# Two Helices Against a Plasmid Stabilization Protein

## How the starting design sits

Our target is a plasmid stabilization system protein from Paracoccaceae, and our binder is a 92-residue minibinder. Everything I show you, structures and outcomes alike, is computed; nothing here has been measured. Whether any of these designs binds in reality is unknown.

The target: MPVRLTPRARQDLTGIWEHGAAEWGEARANAYLRALAHLFNLIAEFPEMSPLRSEFTPPVRLHPHGAHLVVHLEDTAGVLVLRVISNRQDLLAALDV

The starting design: SVERKIKYLAALFPIIQAQYDEIRQFENDDDDEDEEEIEEMEEALEDEIKHAAELAKELSPKDRKELIKEMKGYGISPKVIKLFLKELKKLQ

In silico complex, binder last:
């Protein structure tokens, strides 16, 4: 299944890169984003391996990566990444369902 | 399926290994890096290993042996494999 990102997920990635570049430099920030892209491909191939959280509407799956959680679901077009959020955030507040 | 689970886990561990290596690089540099940042990185690594262990807890001994063989084929270090097995033991 192909992976797609929502506009908000793309904004999340930009913020992660900007924060990382400021804190650790561009090289490390770029490496982190490359690792995320690799993870997105793994999620696209094996979406069922991410735990399902039915308390959200619609239900979403969460995959950990570093200090973040990748929030995704499947639709008829494949895997859709909704958000990439800090694992220290309140999930309900961050997803604003 | 068991086959898909083994393939997923084997492919996940190179990502986990990279995080482990990054933490070790920070510790070896012994600069003024915040001890708090290293702790956060270790917590994140632990969370990813726990995720892998949750999926692996239902694997038979034969399938766990196959997974570990695949992990070694990817060059996953003995230390990361030990951390994974430690987390897996907690779930049993």
């Amino acid at each position: 299944m192909p992976v797609r990102l929502t506009p908000r997920a793309r904004q999340d990635l930009t913020g992660i890169w900007e924060h990382g570049a400021a804190e650790w430099g561009e090289a490390r920030a770029n490496a982190y984003l490359r690792a995320l892209a690799h993870l997105f491909n793994l999620i696209a191939e094996f979406p069922e391996m991410s735990p399902l959280r039915s308390e959200f509407t619609p239900p979403v799956r969460l995959h950990p990566h570093g200090a973040h959680l990748v929030v995704h679901l499947e639709d008829t077009a494949g895997v859709l990444v909704l958000r990439v959020i800090s694992n220290r955030q309140d999930l309900l507040a961050a997803l604003d369902v | 399926s068991v086959e898909r689970k083994i393939k997923y886990l084997a492919a996940l561990f190179p990502i986990i290994q990279a995080q482990y290596d990054e933490i070790r690089q920070f510790e070896n540099d012994d600069d003024d890096e915040d001890e708090e940042e290293i702790e956060e990185m270790e917590e994140a690594l632990e969370d990813e290993i726990k995720h892998a262990a949750e999926l692996a807890k239902e694997l038979s001994p034969k399938d766990r042996k196959e997974l570990i063989k695949e992990m070694k084929g990817y060059g996953i270090s003995p230390k990361v494999i030990k951390l994974f097995l430690k987390e897996l033991k907690k779930l049993q």

In the predicted complex, two binder helices do the work. Helix 1 begins with R4, which forms a salt bridge with the target's E48, hydrogen-bonds to the backbone of the target's E45 and lies on F46. Further along, Y8, L12 and I15 cover a greasy stretch of target helix: L42, F46 and M49, then H38 and L39. Toward the far end, E22 pairs with the target's R28, and F26 rests on that same arginine.

Helix 2 runs beside it. Its E37 meets W24 and R28, A44 sits on G66, the binder's own E48 hydrogen-bonds to the backbone of H65 and G66, and H51 covers P51 and P64.

We change a few residues at a time, always on the best design so far, which I call the template. Try guessing each outcome as the mutations come up.

## Along helix 2

The first design carries L12F, E48D and H51I. It comes out far behind the template in the prediction. In the template, L12 covers the target's L42, the binder's E48 holds the backbone at H65 and G66, and H51 sits against two prolines. With the three mutations together, the model no longer settles on a binding arrangement, so there are no new contacts to read. Aspartate keeps the charge of glutamate on a shorter side chain, which may cost it that reach, but we can't separate the three.

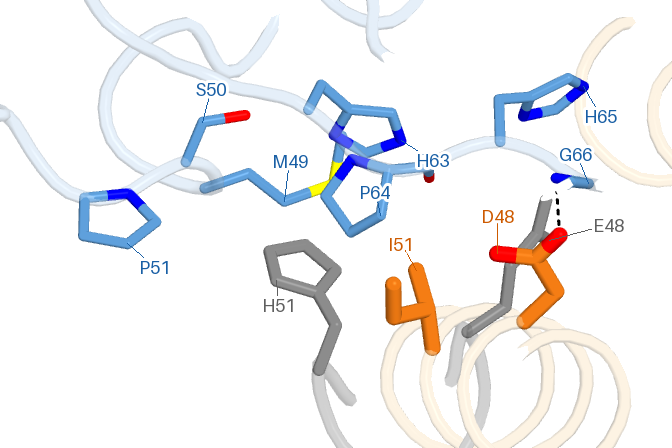
Close-up of E48D and H51I, with the old side chains gray, the new ones orange, and target residues including P51, P64, H65 and G66 blue. Only one of the repeated predictions is pictured each time, with dashes for its possible hydrogen bonds; the text follows the consensus of the predictions, so the two can differ.

Next, from the same template, come E40N, A44V and L55M, all on helix 2. This design falls behind in the prediction, though not drastically. Position 40 goes from grazing the target's R88 to lying on W24. At 44, alanine sits snugly on G66, while valine makes only slight contact. Methionine at 55 also loses most of leucine's hold on M49. The bulkier valine may simply fit less well beside G66, but that is one suspect among three.

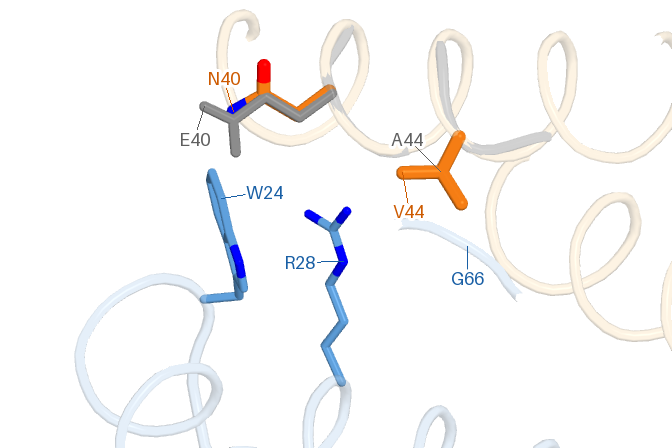
Close-up of A44V and E40N near the target's W24, R28 and G66, with the old binder laid onto the new pose.

Now E37R, E48D and L55F. The prediction puts this one far behind the template. E37 starts out against W24 and in a salt bridge with R28; the binder's E48 and L55 hold the backbone near G66 and the side chain of M49. Again no trustworthy arrangement emerges. Arginine at 37 would place positive charge near the target's positive R28, a likely source of trouble. E48D has now appeared in two designs that fall far back, but never alone.

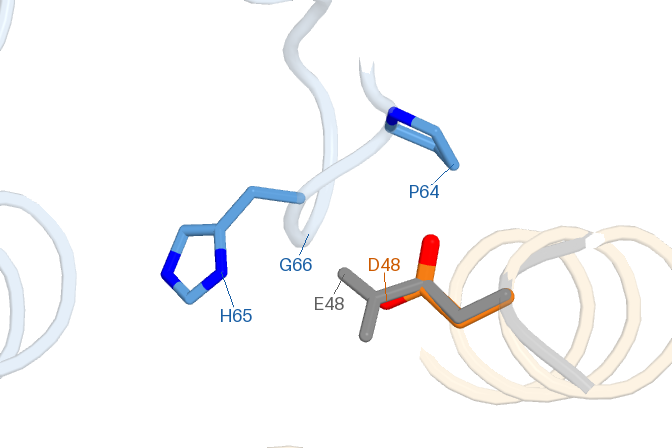
Close-up of E48D near the target's P64, H65 and G66, with the variant laid onto the earlier design's pose.

## Position 51 and the prolines

Here is a single mutation, H51M. It finishes level with the template in the prediction, so the template stays. Histidine lies against the target's P51 and P64, and methionine covers the same two residues. Elsewhere, the binder's E40 picks up a salt bridge with R88, while K5 lets go of M49. The likely reading is that a flexible, greasy side chain replaces histidine here without much gain or loss.

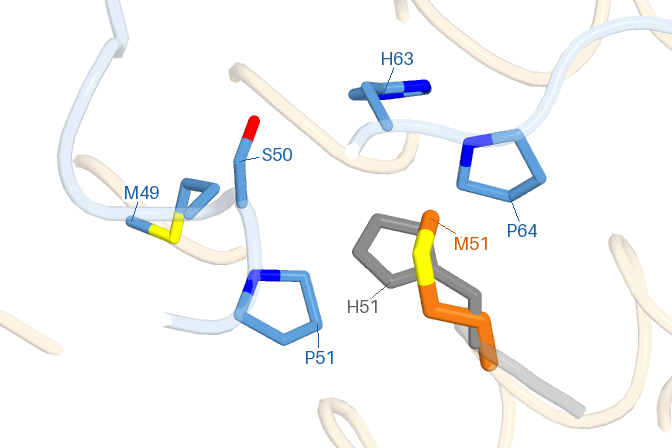
Close-up of H51M against the target's P51, H63 and P64.

The next design combines K7R, Q25D and H51F. It comes out ahead in the prediction and becomes the template, so R7, D25 and F51 carry forward. At 7, lysine only lay on the target's F46; arginine stays there and adds a salt bridge with E45. Position 25 has no steady contact before or after. At 51, phenylalanine keeps both prolines and adds H63. There are losses too: the binder's E48 gives up some of its hold on H65 and G66, and L55 leaves M49. A flat aromatic ring plausibly suits a patch of prolines and histidine, but the three mutations share the credit.

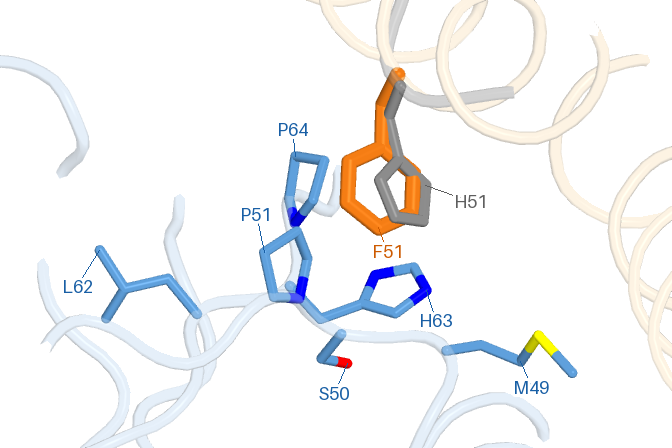
Close-up of H51F against the target's P51, H63 and P64.

## The first turns of helix 1

R4L is next, on its own. It lands far behind in the prediction. The arginine was doing three jobs: a salt bridge with the target's E48, a hydrogen bond to the backbone of E45, and contact with F46. With leucine, the model finds no dependable way to dock. Leucine is greasy enough for F46, but it has no charge to offer the glutamate, and that is probably what hurts.

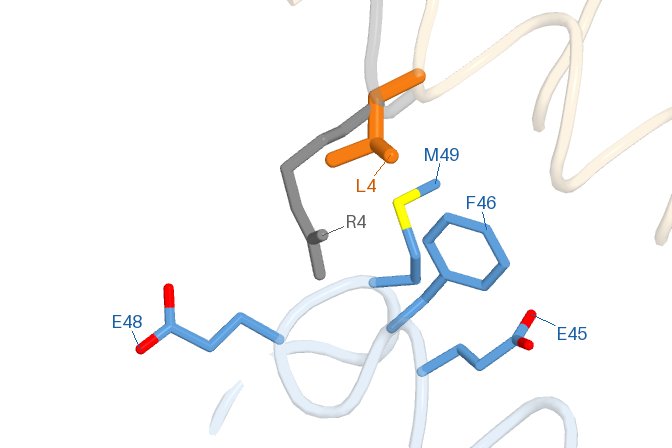
Close-up of R4L near the target's E45, F46 and E48.

Further along the helix, L12Q. This too drops far behind the template in the prediction. Yet the contact list hardly complains: glutamine still lies on the target's L42, as leucine did, and the binder's E48 even regains contacts with H65 and G66. What changes is the character of the side chain. A polar amide against a leucine is likely a poorer match than leucine on leucine, even when the two still touch.

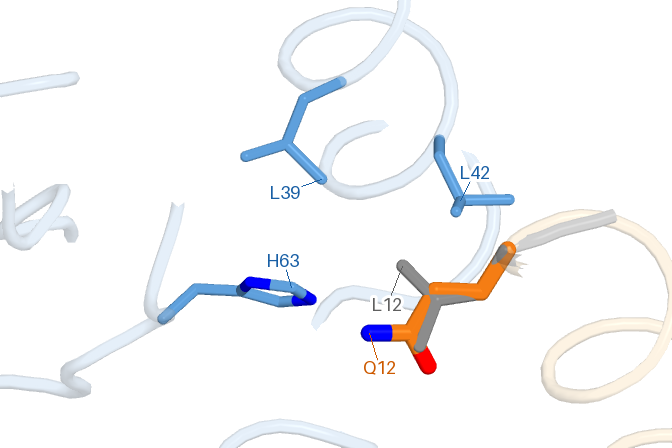
Close-up of L12Q against the target's L39 and L42.

Back to position 4, with R4F. The prediction again places it far behind. The same three contacts are at stake, and again no reliable pose comes back. Phenylalanine could offer a ring to the target's F46, but like leucine it is uncharged. Two different greasy residues have now failed to stand in for this arginine, which strengthens the case that its charge matters.

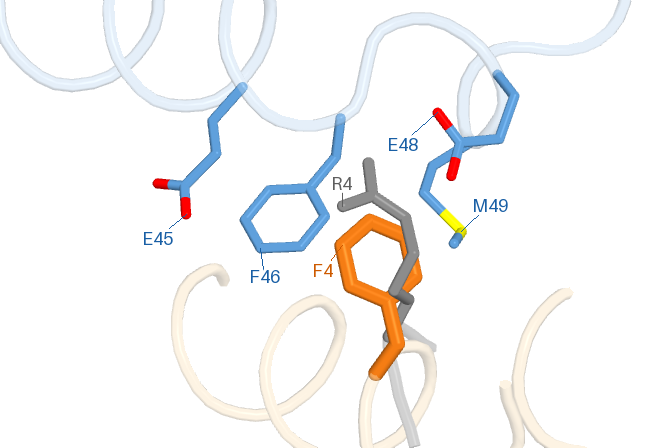
Close-up of R4F near the target's E45, F46 and E48, with the variant laid onto the earlier design's pose.

## The middle of helix 1

Q19I comes next. It comes out behind in the prediction. Glutamine at 19 only grazes the target's H65 and G66, and isoleucine grazes G66 alone. Such faint contacts don't really explain the drop.

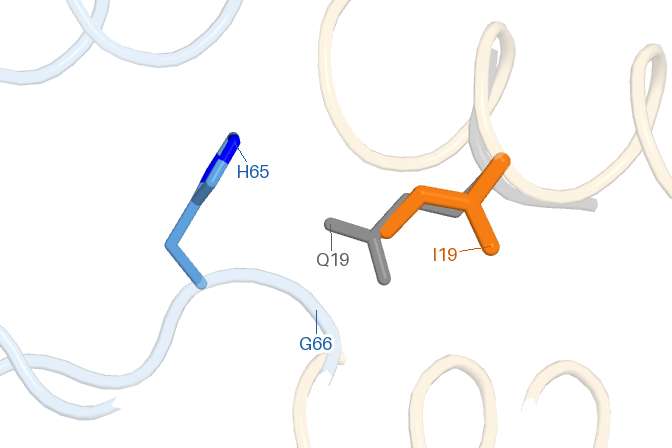
Close-up of Q19I near the target's H65 and G66.

At the same position, Q19N. This one moves ahead of the template in the prediction, and N19 carries forward. Asparagine still makes only light contact, now with A35 as well as H65 and G66. The larger changes are elsewhere. The target's R28 loses its salt bridge with E22 but gains one with D29, plus a hydrogen bond from the backbone of D25. A44 reaches A67, while the binder's E48 leaves P64. So the gain travels with a rearrangement around R28, and the contacts at 19 don't tell us why.

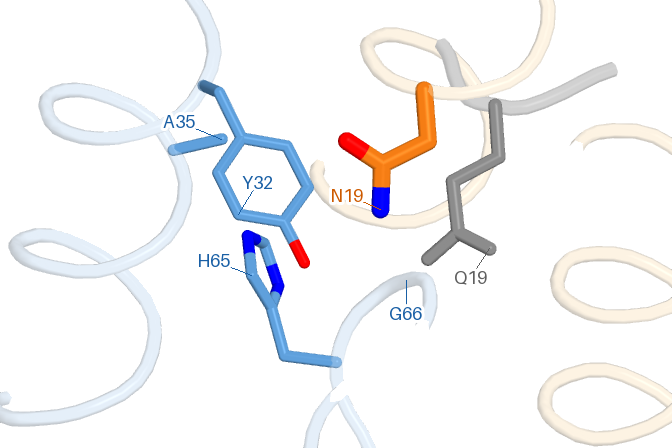
Close-up of Q19N near the target's Y32, A35, H65 and G66.

## Both helices and the loop between them

Three mutations together: Y8K, E33L and F51G. The design comes out far behind in the prediction. Y8 lies on L42, F46 and M49 and hydrogen-bonds to H63; F51 covers P51, H63 and P64; E33, in the loop, touches nothing steadily. No convincing complex is predicted afterward. Glycine has no side chain to cover the prolines, and lysine brings charge to a greasy site, so either could be to blame.

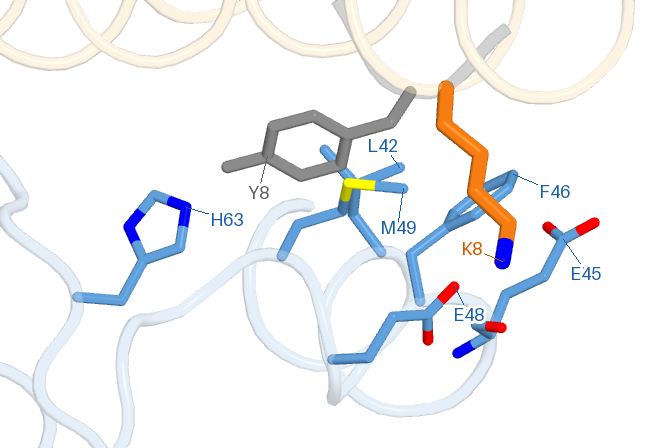
Close-up of Y8K near the target's L42, F46, M49 and H63, with the variant laid onto the earlier design's pose.

E33G takes the loop position by itself. In the prediction it is neither ahead nor behind, and the template stands. Neither glutamate nor glycine makes steady contact with the target, which fits a result this flat. The one recorded loss is A44's contact with A67.

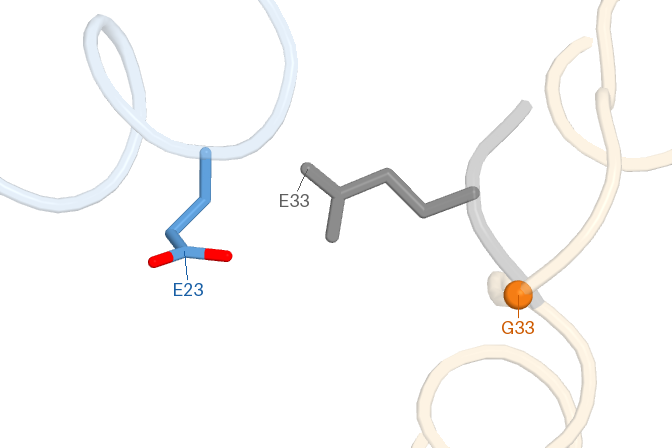
Close-up of E33G, with the target's E23 drawn.

Now F26L, near the end of helix 1. It ties with the template in the prediction, so F26 stays. Phenylalanine lies across the target's W24 and R28, and leucine covers both as well. The salt bridge between E22 and R28 also returns. It seems that a sizeable greasy side chain is enough here, ring or no ring.

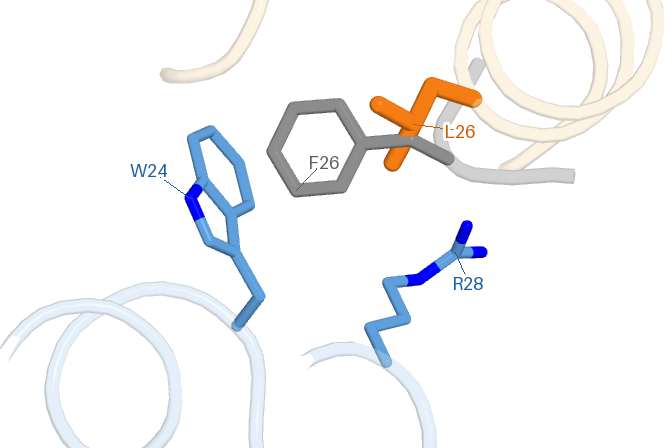
Close-up of F26L against the target's W24 and R28.

## Position 22 and its surroundings

This design has E22Q, A44L and F51M. It ends up far behind the template in the prediction. That is surprising from the contacts. Q22 still touches its surroundings only faintly, M51 keeps all three of F51's partners, and L44 adds H68 and N87 to G66 and A67. Meanwhile E37 trades its hydrogen bond with W24 for one with H19. More contact hasn't meant a better prediction, and nothing in the list says which mutation is responsible.

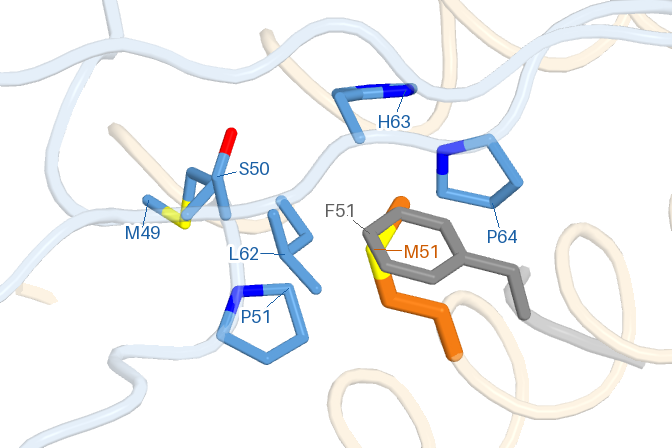
Close-up of F51M against the target's P51, H63 and P64.

Position 22 again, alone this time: E22I. The prediction moves it ahead, and I22 joins the template. In the template, glutamate merely skims the target's R28 and A31. Isoleucine settles onto both and onto Y32. Nearby, I15 reaches A35, N19 reaches Y32 and M41 reaches W24, while K5 leaves M49. A greasy side chain probably suits A31 and Y32 better than a charged one, and R28 still has D25 and D29 for company.

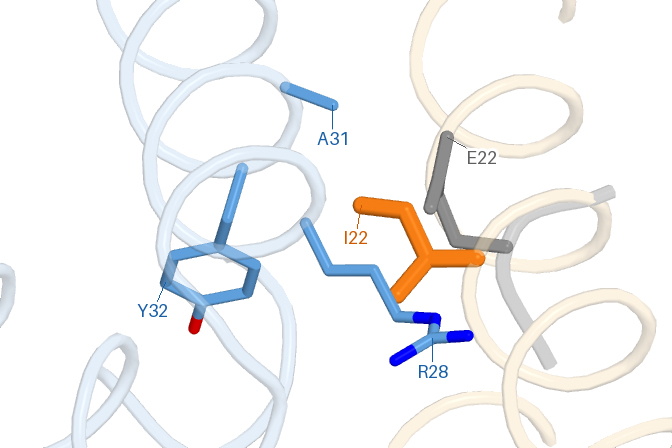
Close-up of E22I against the target's R28, A31 and Y32.

The next design brings Y8F, N19Q and F26Y. It falls far behind in the prediction. F8 keeps the contacts with L42, F46 and M49 and still touches H63, but the hydrogen bond to H63 is gone. Q19 drops Y32 and returns to grazing H65 and G66. Y26 covers W24 and R28 just as F26 did. The missing hydrogen bond at 8 is a reasonable suspect, though not an isolated one.

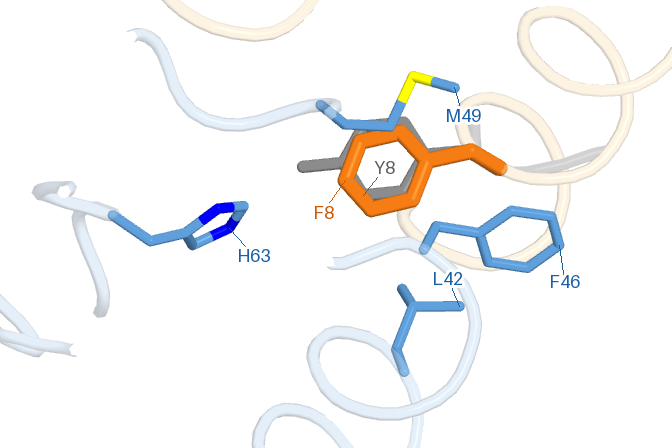
Close-up of Y8F near the target's L42, F46, M49 and H63.

## Where the series ends

The template after E22I is the best design overall. It carries K7R, Q19N, E22I, Q25D and H51F, and comes out far ahead of the starting design in the prediction, with a confident predicted interface.

The best design: SVERKIRYLAALFPIIQANYDIIRDFENDDDDEDEEEIEEMEEALEDEIKFAAELAKELSPKDRKELIKEMKGYGISPKVIKLFLKELKKLQ

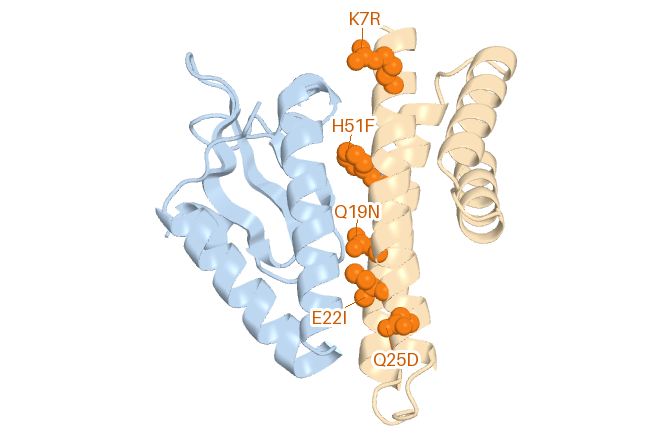
The whole final complex, with the target pale blue, the binder pale orange, and the side chains that differ from the start as orange spheres.

## What this target wants from a binder

The predictions favor a positive charge at the start of helix 1. R4 faces the target's E45, F46 and E48, and both greasy replacements fall far behind. Arginine at 7 fits the same acidic corner, though it arrived with two other mutations.

Next they favor a greasy ridge over the target's L42. Keep leucine at 12, since glutamine there does badly on its own. Keep tyrosine at 8, with its ring on L42, F46 and M49 and its hydrogen bond to H63; the evidence there comes only from combined mutations.

At 22, isoleucine over A31 and Y32 beats glutamate. At 26, phenylalanine and leucine serve equally well. At 19, asparagine is preferred to glutamine and isoleucine falls behind, for reasons the contacts leave open.

On helix 2, phenylalanine is the best-supported choice at 51, beside P51, H63 and P64, though it was never tested alone. Acidic residues at 37 and 48 and a small alanine at 44 look worth keeping, again with doubt, because every change there came in company. The loop at 33 tolerates glycine.

What to avoid, then, is losing the charge at 4 or putting a polar side chain at 12. And don't judge a design by its number of contacts: here, some that keep or even add contacts still fall far behind in the prediction.